Researcher: This site on PhoE, a broad specificity phosphatase from Rhodobacterales, mixes charged and polar side chains with nonpolar patches and exposed loop backbone. How can a nanobody cover it while making up for the water those polar groups lose?

The target is: MRVFYLSHPQIALDRQVPVPRWGLNHQGRLRLEAALSMSWHRKITRIVSSTESKAMETAAHFAEAKSLPLTAFPELHENDRSATGFLPPEEFEAVADAFFAHPDKSIRGWEPARRAQARVIAAVGQVLDGHETGDVLICGHGGVGTLLMLSLAGKPISRDADQPAGGGNLFAFDPESRALLFGWTPLEEMPPL

The starting binder, numbered sequentially rather than by an antibody scheme, is: EVQLVESGGGVVQPGGSLRLSCAASGFISSGDILSWVRQAPGKGPEWVSSIILRSGTTLYADSVKGRFTISRDNSKNTLYLQMNSLRPEDTALYYCAKEYRGYPGGFDYSSQGTLVTVSS

Co-folded model of the target and the binder:
Amino acid sequence: MRVFYLSHPQIALDRQVPVPRWGLNHQGRLRLEAALSMSWHRKITRIVSSTESKAMETAAHFAEAKSLPLTAFPELHENDRSATGFLPPEEFEAVADAFFAHPDKSIRGWEPARRAQARVIAAVGQVLDGHETGDVLICGHGGVGTLLMLSLAGKPISRDADQPAGGGNLFAFDPESRALLFGWTPLEEMPPL
Amino acid sequence: EVQLVESGGGVVQPGGSLRLSCAASGFISSGDILSWVRQAPGKGPEWVSSIILRSGTTLYADSVKGRFTISRDNSKNTLYLQMNSLRPEDTALYYCAKEYRGYPGGFDYSSQGTLVTVSS
Repeated sequence: MRVFYLSHPQIALDRQVPVPRWGLNHQGRLRLEAALSMSWHRKITRIVSSTESKAMETAAHFAEAKSLPLTAFPELHENDRSATGFLPPEEFEAVADAFFAHPDKSIRGWEPARRAQARVIAAVGQVLDGHETGDVLICGHGGVGTLLMLSLAGKPISRDADQPAGGGNLFAFDPESRALLFGWTPLEEMPPL
Repeated sequence: EVQLVESGGGVVQPGGSLRLSCAASGFISSGDILSWVRQAPGKGPEWVSSIILRSGTTLYADSVKGRFTISRDNSKNTLYLQMNSLRPEDTALYYCAKEYRGYPGGFDYSSQGTLVTVSS
């Protein structure tokens, strides 16, 4: 029994829409469609997402193909960046570096990384409470996903562990032991499991 | 810092072919995605094709699938776009781009691009 954590792939940037409501772009949808033919997800019996549009769209892609219900948990959301809203990509990368480097501080009004880590750990505990059989797919985000992965690995918060470009990366862990099985792996590189 | 320089654009008749090149300098990780994006006169950017460097997986917009081929020469650190069966609607300024890690689908357009004109 495994828990897969999948970050959403490429998004449609729209400065007239709040960031949590951004959906997937065409490239991102193509990557998810190709992933449906892979075997790593064959034993999934539960599909869960955050309430953000891009994560729900990612999860819905698998839920529809597998005829499984989709459950959304608000506390799985990305670290709260509402204090800045949209940042141009180069500026975003600089703020994200500081966010990981100073996990106990609020950088530019963002939720501190350590607080976001504690929140996502608790949310995953809620998701897994009472789960009995089969694999679980959790669709979420790169920022809090990296924080969760680092906690499962017993490592300090660092951007060195951040996901590869493009999103659409997953890691897996054992729900009983909470041991990390493998770290961030692009969908396209997933072997048969 | 990665620098990307496009070349190979020009004027071609409908049904013709062109091969675009993108020379990369600086560090490109196996975890990166490289893309071709085009911008027709008076329109916004349109994603054309991507290659996921780690796996070699290629992706295409529906408008170019079957006509365009993205590839990479690792020994020369060069990205290519082979364009066949060109149409007037393919007329655009073509950029190669590297995707930002924290912003999936966000592209860096620091280059000048290369102009492709398809007309009879």

Modeller: Each edit is made on the best design so far, the baseline, and compared with it. All structures and outcomes here are computed predictions, not measurements.

Researcher: Take Ser55Asp with Tyr103Phe. Binder Ser55 grazes target Glu188 and Glu189, while binder Tyr103 rests on target Trp22, Phe86 and Phe92 and hydrogen-bonds to the Leu87 backbone. Is this a downgrade?

Modeller: Yes, a predicted downgrade, so the baseline stays. No reliable pose emerges. An acid beside two glutamates or the missing hydroxyl could be responsible, but the pair doesn't separate them.

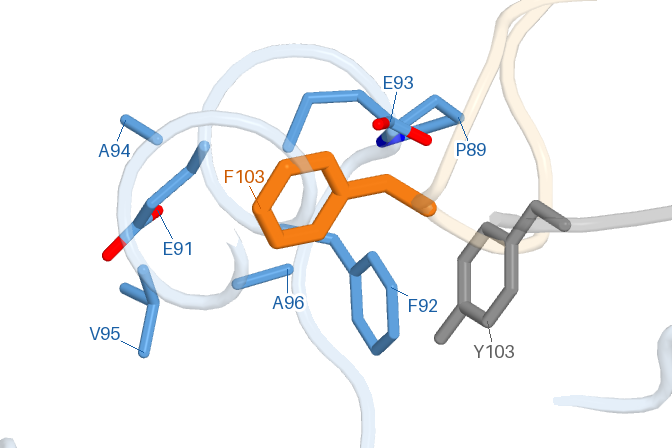
Tyr103Phe laid onto the earlier pose, with the old side chain gray, the new one orange and target residues, including Pro89, Phe92 and Glu93, blue. Dashes in these pictures mark polar contacts in a single prediction; the description keeps to bonds found in a majority of the models.

Researcher: Binder Glu99 lies against target Gln10 and hydrogen-bonds to it. Is Glu99His deleterious to binding?

Modeller: Yes, it is predicted to be deleterious, and is dropped. The binder's placement becomes uncertain. Perhaps a histidine ring cannot meet the glutamine's amide as the carboxylate does.

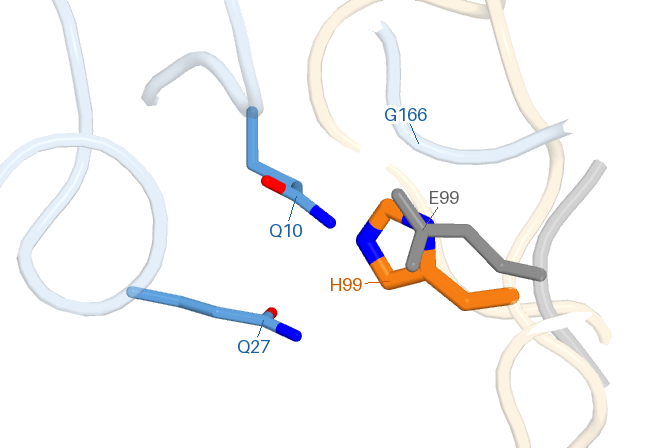
Glu99His laid onto the earlier pose, with target Gln10, Gln27 and Gly166.

Researcher: Binder Ser35 has no steady target contact, and binder Ser50 hydrogen-bonds to target Gln27. Suppose Ser35Leu and Ser50Glu are introduced. What happens to binding?

Modeller: It is expected to weaken, so neither is kept. The pose is unresolved, though either larger side chain might crowd a space that suits serine.

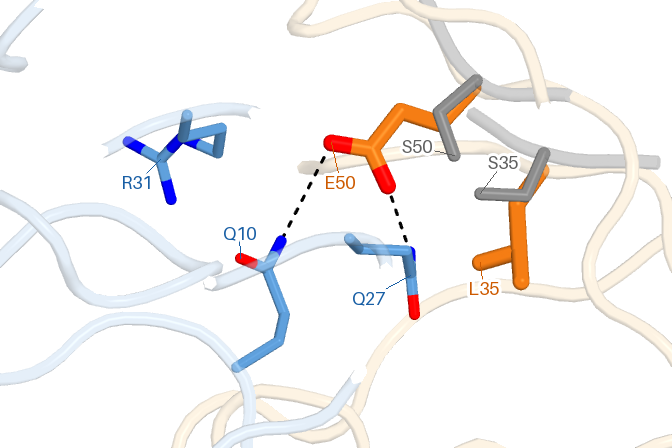
Ser50Glu and Ser35Leu, with target Gln10, Gln27 and Arg31.

Researcher: Binder Arg101 touches target Ala165 and Arg159, bringing two positive charges together. Does Arg101Asp make the binder less effective?

Modeller: Yes, less effective in the prediction, and the baseline stands. There is no dependable pose to explain it. Charge alone would favor aspartate, so side-chain length or nearby target acids may matter more.

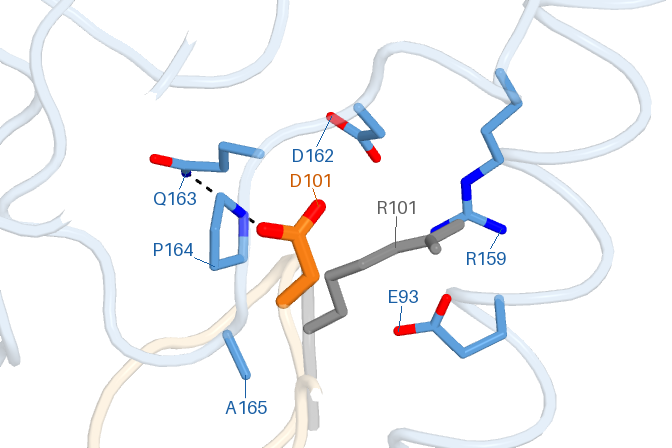
Arg101Asp, with target Glu93, Arg159, Asp162 and Ala165.

Researcher: Now Gly31Asn with Arg101Lys, replacing that same arginine. Binder Gly31 shares a backbone-to-backbone hydrogen bond with target Ala165. Should this design count as a downgrade?

Modeller: No, a large predicted upgrade, and it becomes the baseline. Binder Asn31 keeps the backbone bond and adds contact with target Pro164. Binder Lys101 remains near target Arg159, and its backbone bonds to target Glu93. Binder Tyr100 also gains contact with target Glu90. The loops may fit better, but neither edit can take the credit alone.

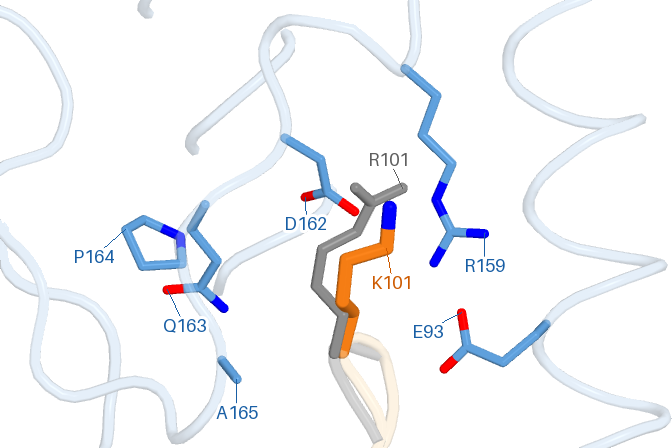
Arg101Lys, with target Glu93, Arg159, Pro164 and Ala165.

Researcher: Binder Gly102 bonds through its backbone to target Glu93. Binder Pro104 nestles against target Gln10, Gly166 and Gly167, with a backbone bond to Ile11. Is Gly102Asn with Pro104Tyr deleterious?

Modeller: Yes, severely so as modelled, and both are discarded. No trustworthy pose remains. The loop may depend on glycine's flexibility, proline's compact ring, or both.

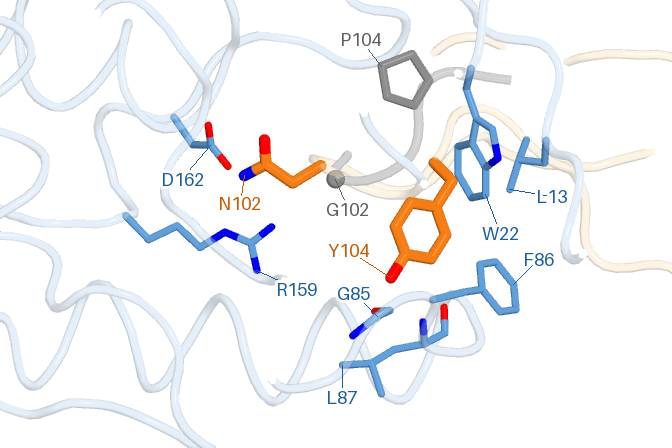
Pro104Tyr and Gly102Asn laid onto the earlier pose, with target Leu13, Trp22, Phe86 and Arg159.

Researcher: Suppose Asn31Tyr replaces the binder asparagine that meets target Pro164 and Ala165. What happens?

Modeller: Predicted binding weakens, so asparagine stays. Tyrosine preserves both the packing and the backbone bond, while binder Arg54 loses contact with target Pro186. The local contacts don't explain the decline.

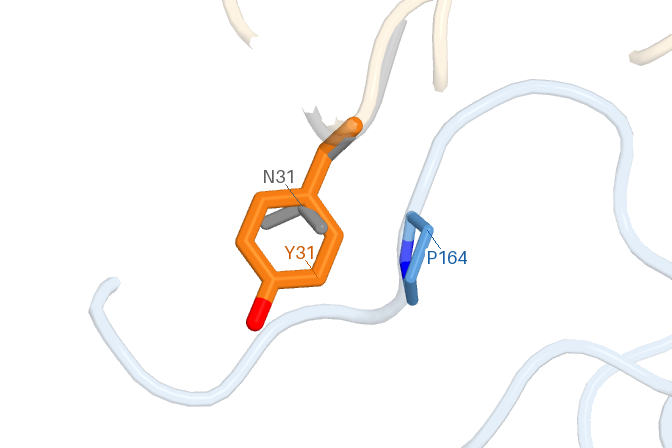
Asn31Tyr beside target Pro164.

Researcher: Binder Tyr100 touches target Pro89, Glu90 and Glu93, hydrogen-bonding to Glu90. Binder Tyr103 covers target Leu13, Trp22, Phe86, Pro89 and Phe92 and bonds to the Leu87 backbone. Does Tyr100Arg with Tyr103Ile make the binder less effective?

Modeller: No, it is computed to be about equally effective, and the baseline is unchanged. The arginine keeps only target Pro89, and the isoleucine only target Phe92. Binder Lys101 trades its bond to target Glu93 for contact with Asp162, and binder Ser55 leaves target Glu189. The thinner contacts don't explain the tie, but neither tyrosine appears indispensable.

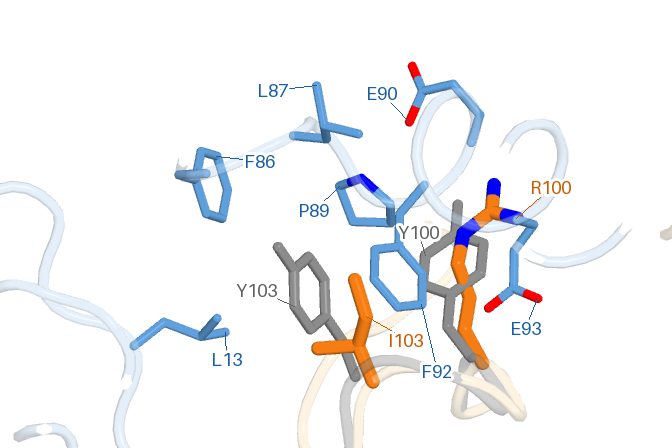
Tyr103Ile and Tyr100Arg, with target Phe86, Pro89, Glu90 and Phe92.

Researcher: Binder Ile52 sits against target Arg31 and Glu188. Is Ile52Tyr a downgrade?

Modeller: No, essentially a lateral move in the prediction, and it isn't carried forward. Tyrosine still touches target Arg31 and hydrogen-bonds to it, Gln10 and Gln27. Elsewhere, binder Tyr100 loses target Glu90 and binder Lys101 its bond to target Glu93, although binder Asp108 escapes the like charge of Glu90. The gains and losses may cancel.

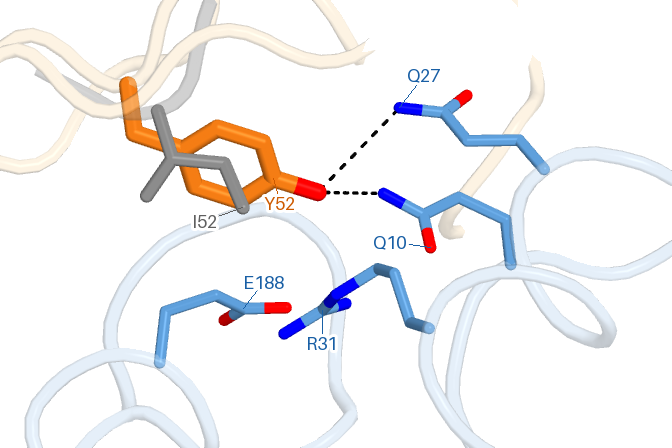
Ile52Tyr, with target Gln10, Gln27, Arg31 and Glu188.

Researcher: Binder Asp32 only brushes target Ala165, as binder Phe107 does target Gln27. Is Asp32Asn with Phe107Lys harmful to binding?

Modeller: Yes, the predicted harm is large, so both are rejected. The complex has no clear arrangement. With so little direct contact, one or both original residues may instead support the binder's own loops.

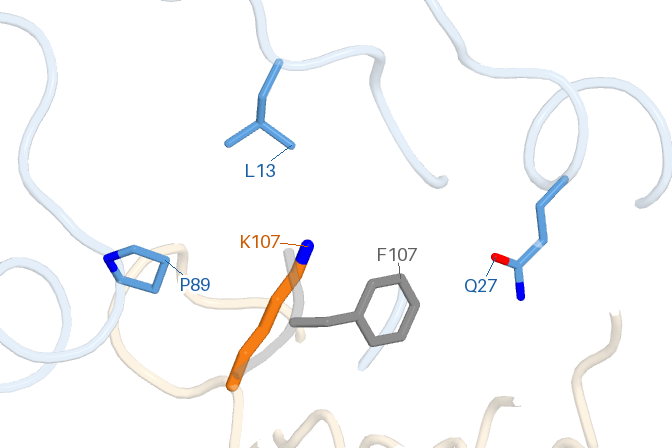
Phe107Lys laid onto the earlier pose, with target Leu13, Gln27 and Pro89.

Researcher: Binder Gly106 scarcely reaches target Leu13. What happens if Gly106Leu is introduced?

Modeller: Binding is expected to improve, and this becomes the baseline. Leucine settles against target Leu13 and Phe86, plausibly shielding nonpolar surface from water. Binder Glu99 gains a bond to target Gln27, and binder Tyr103 reaches target Ile11 and Val19. That seems to outweigh binder Tyr100 losing target Glu90, and binder Lys101 and Gly102 losing their bonds to target Glu93.

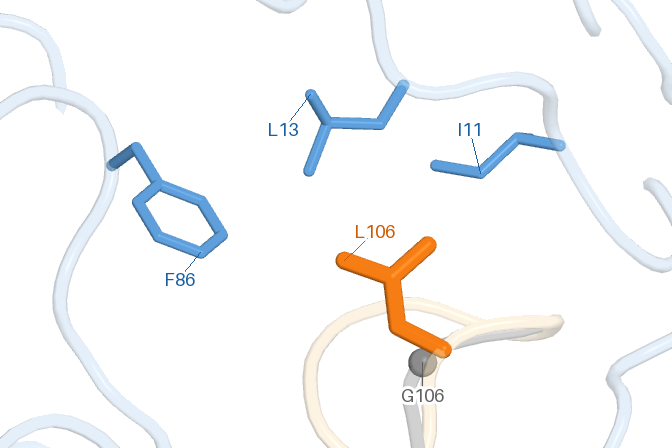
Gly106Leu, with target Ile11, Leu13 and Phe86.

Researcher: Binder Asn31 still meets target Pro164 and Ala165. Binder Pro104 fits against target His8, Gln10, Gly166 and Gly167 and bonds to the Ile11 backbone. Does Asn31Ala with Pro104Thr render the binder less effective?

Modeller: Yes, far less effective by prediction, so the baseline holds. No convincing pose forms. Both designs replacing this proline fare badly, suggesting its ring matters, though each includes another edit.

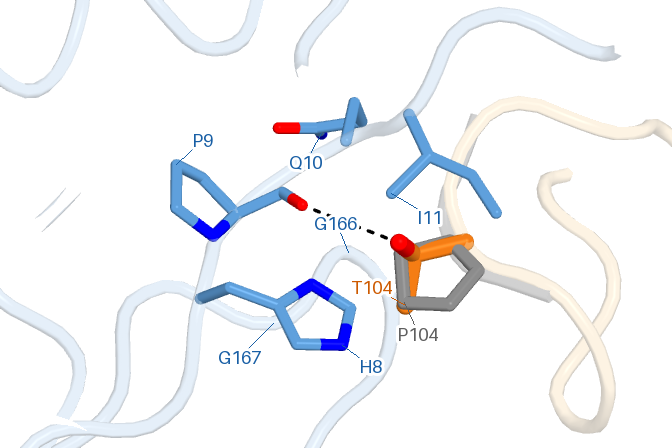
Pro104Thr, with target His8, Gln10, Ile11, Gly166 and Gly167.

Researcher: Binder Ile33 touches target Ala165, and binder Tyr100 now lies on target Pro89, Phe92 and Glu93. Should Ile33Val with Tyr100Ala be considered a downgrade?

Modeller: No, a large computed upgrade, and it is the new baseline. Valine retains target Ala165, and alanine touches only target Glu93. Binder Lys101 and Gly102 recover their backbone bonds to that glutamate. Binder Tyr103 exchanges target Ile11 and Val19 for Pro89, and binder Glu99 loses its bond to target Gln27. Less bulk may let the loop settle, but neither edit is isolated.

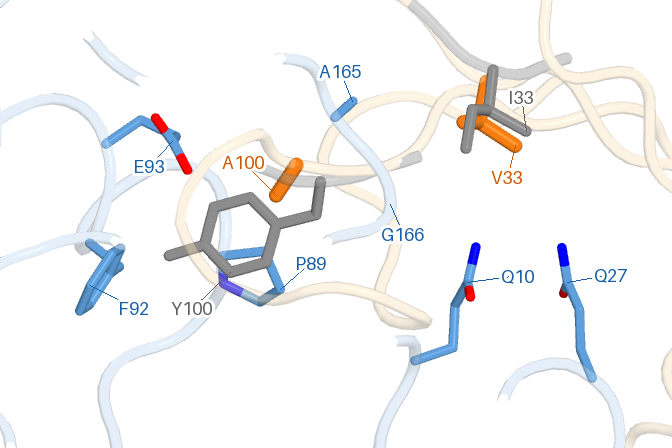
Tyr100Ala and Ile33Val, with target Pro89, Phe92, Glu93 and Ala165.

Researcher: Binder Leu106 now rests on target Leu13. Is Leu106His deleterious?

Modeller: Yes, it is modelled as deleterious, so leucine stays. Histidine touches target Ile11 and Leu13 and hydrogen-bonds to both backbones. Those bonds may not repay the cost of burying a polar ring.

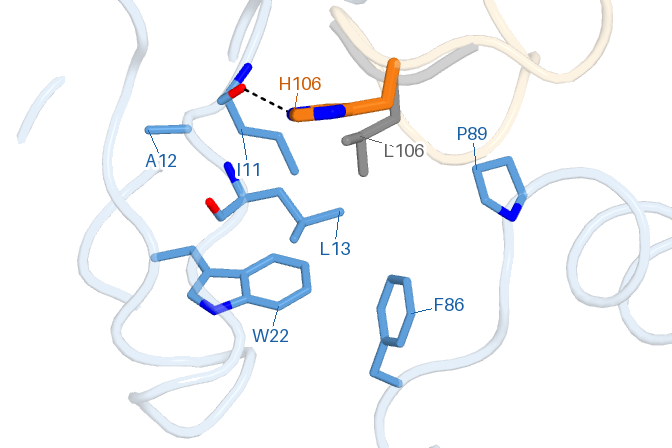
Leu106His, with target Ile11, Leu13, Trp22 and Phe86.

Researcher: Binder Gly102 has its backbone bond to target Glu93, and binder Phe107 skims target Pro89. Suppose Gly102Arg and Phe107Leu are introduced. What happens to binding?

Modeller: It is predicted to weaken greatly, and neither is kept. The arginine touches target Phe92 and forms a salt bridge with Asp162, but loses the Glu93 bond and approaches target Arg81 and Arg159. The new leucine has no stable target contact. Binder Ala100 shifts from target Glu93 to Pro89, which binder Tyr103 loses, while binder Leu106 gains target Phe86. Repulsion or a reshaped loop could be to blame.

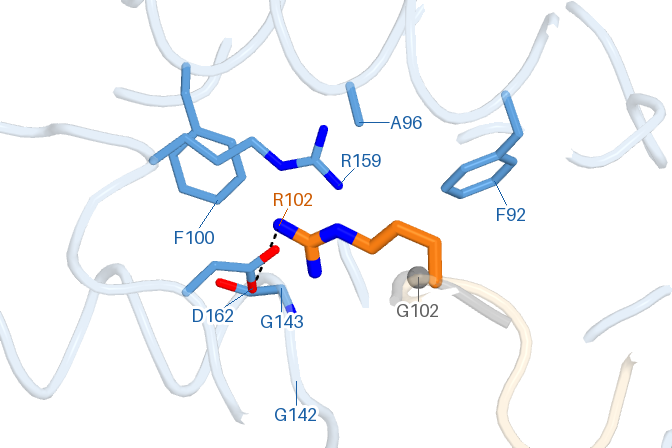
Gly102Arg, with target Phe92, Arg159 and Asp162.

Researcher: Which design comes out best overall?

Modeller: The one carrying Gly31Asn, Ile33Val, Tyr100Ala, Arg101Lys and Gly106Leu. Its interface is confidently modelled, and its predicted binding is far better than the starting design's.

Its sequence is: EVQLVESGGGVVQPGGSLRLSCAASGFISSNDVLSWVRQAPGKGPEWVSSIILRSGTTLYADSVKGRFTISRDNSKNTLYLQMNSLRPEDTALYYCAKEAKGYPGLFDYSSQGTLVTVSS

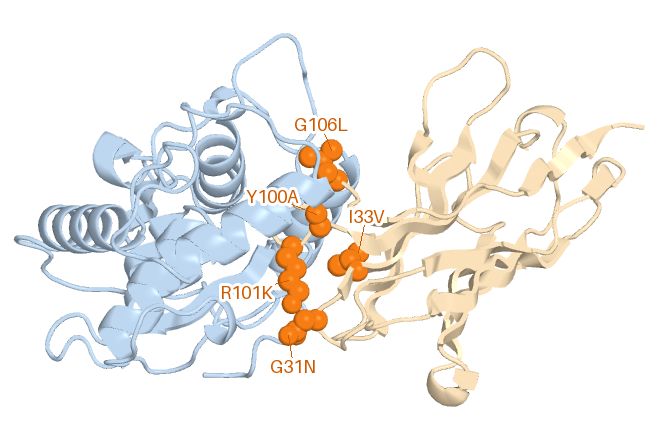
The whole final complex, with the target pale blue, the binder pale orange and side chains that differ from the start as orange spheres.

Researcher: What does this target want from a binder?

Modeller: The predictions favor a closely fitted long loop. Binder Glu99 supplies a carboxylate to target Gln10 and the Gly166 backbone. Binder Ala100, Lys101 and Gly102 meet target Glu93, the latter two through backbone bonds. Binder Tyr103 covers target Phe86, Pro89 and Phe92, though isoleucine is tolerated in one pairing. Compact binder Pro104 fits beside the target's glycines, and nonpolar binder Leu106, the only improvement isolated to one edit, covers target Leu13.

Around that loop, they favor modest side chains at binder Asn31 and Val33, by target Pro164 and Ala165. Binder Trp47 and Ser50 hydrogen-bond to target Gln27, binder Ile52 and Leu59 lie against target Arg31, and binder Arg54 forms a salt bridge with target Glu189.

On the binder, they disfavor histidine at 99 or 106, aspartate at 101 and tyrosine at 31. Paired edits also caution against replacing Gly102, Pro104 or Phe107. Extra hydrogen bonds and opposite charges do not reliably improve predicted binding here, where the fit of the loop appears to matter more.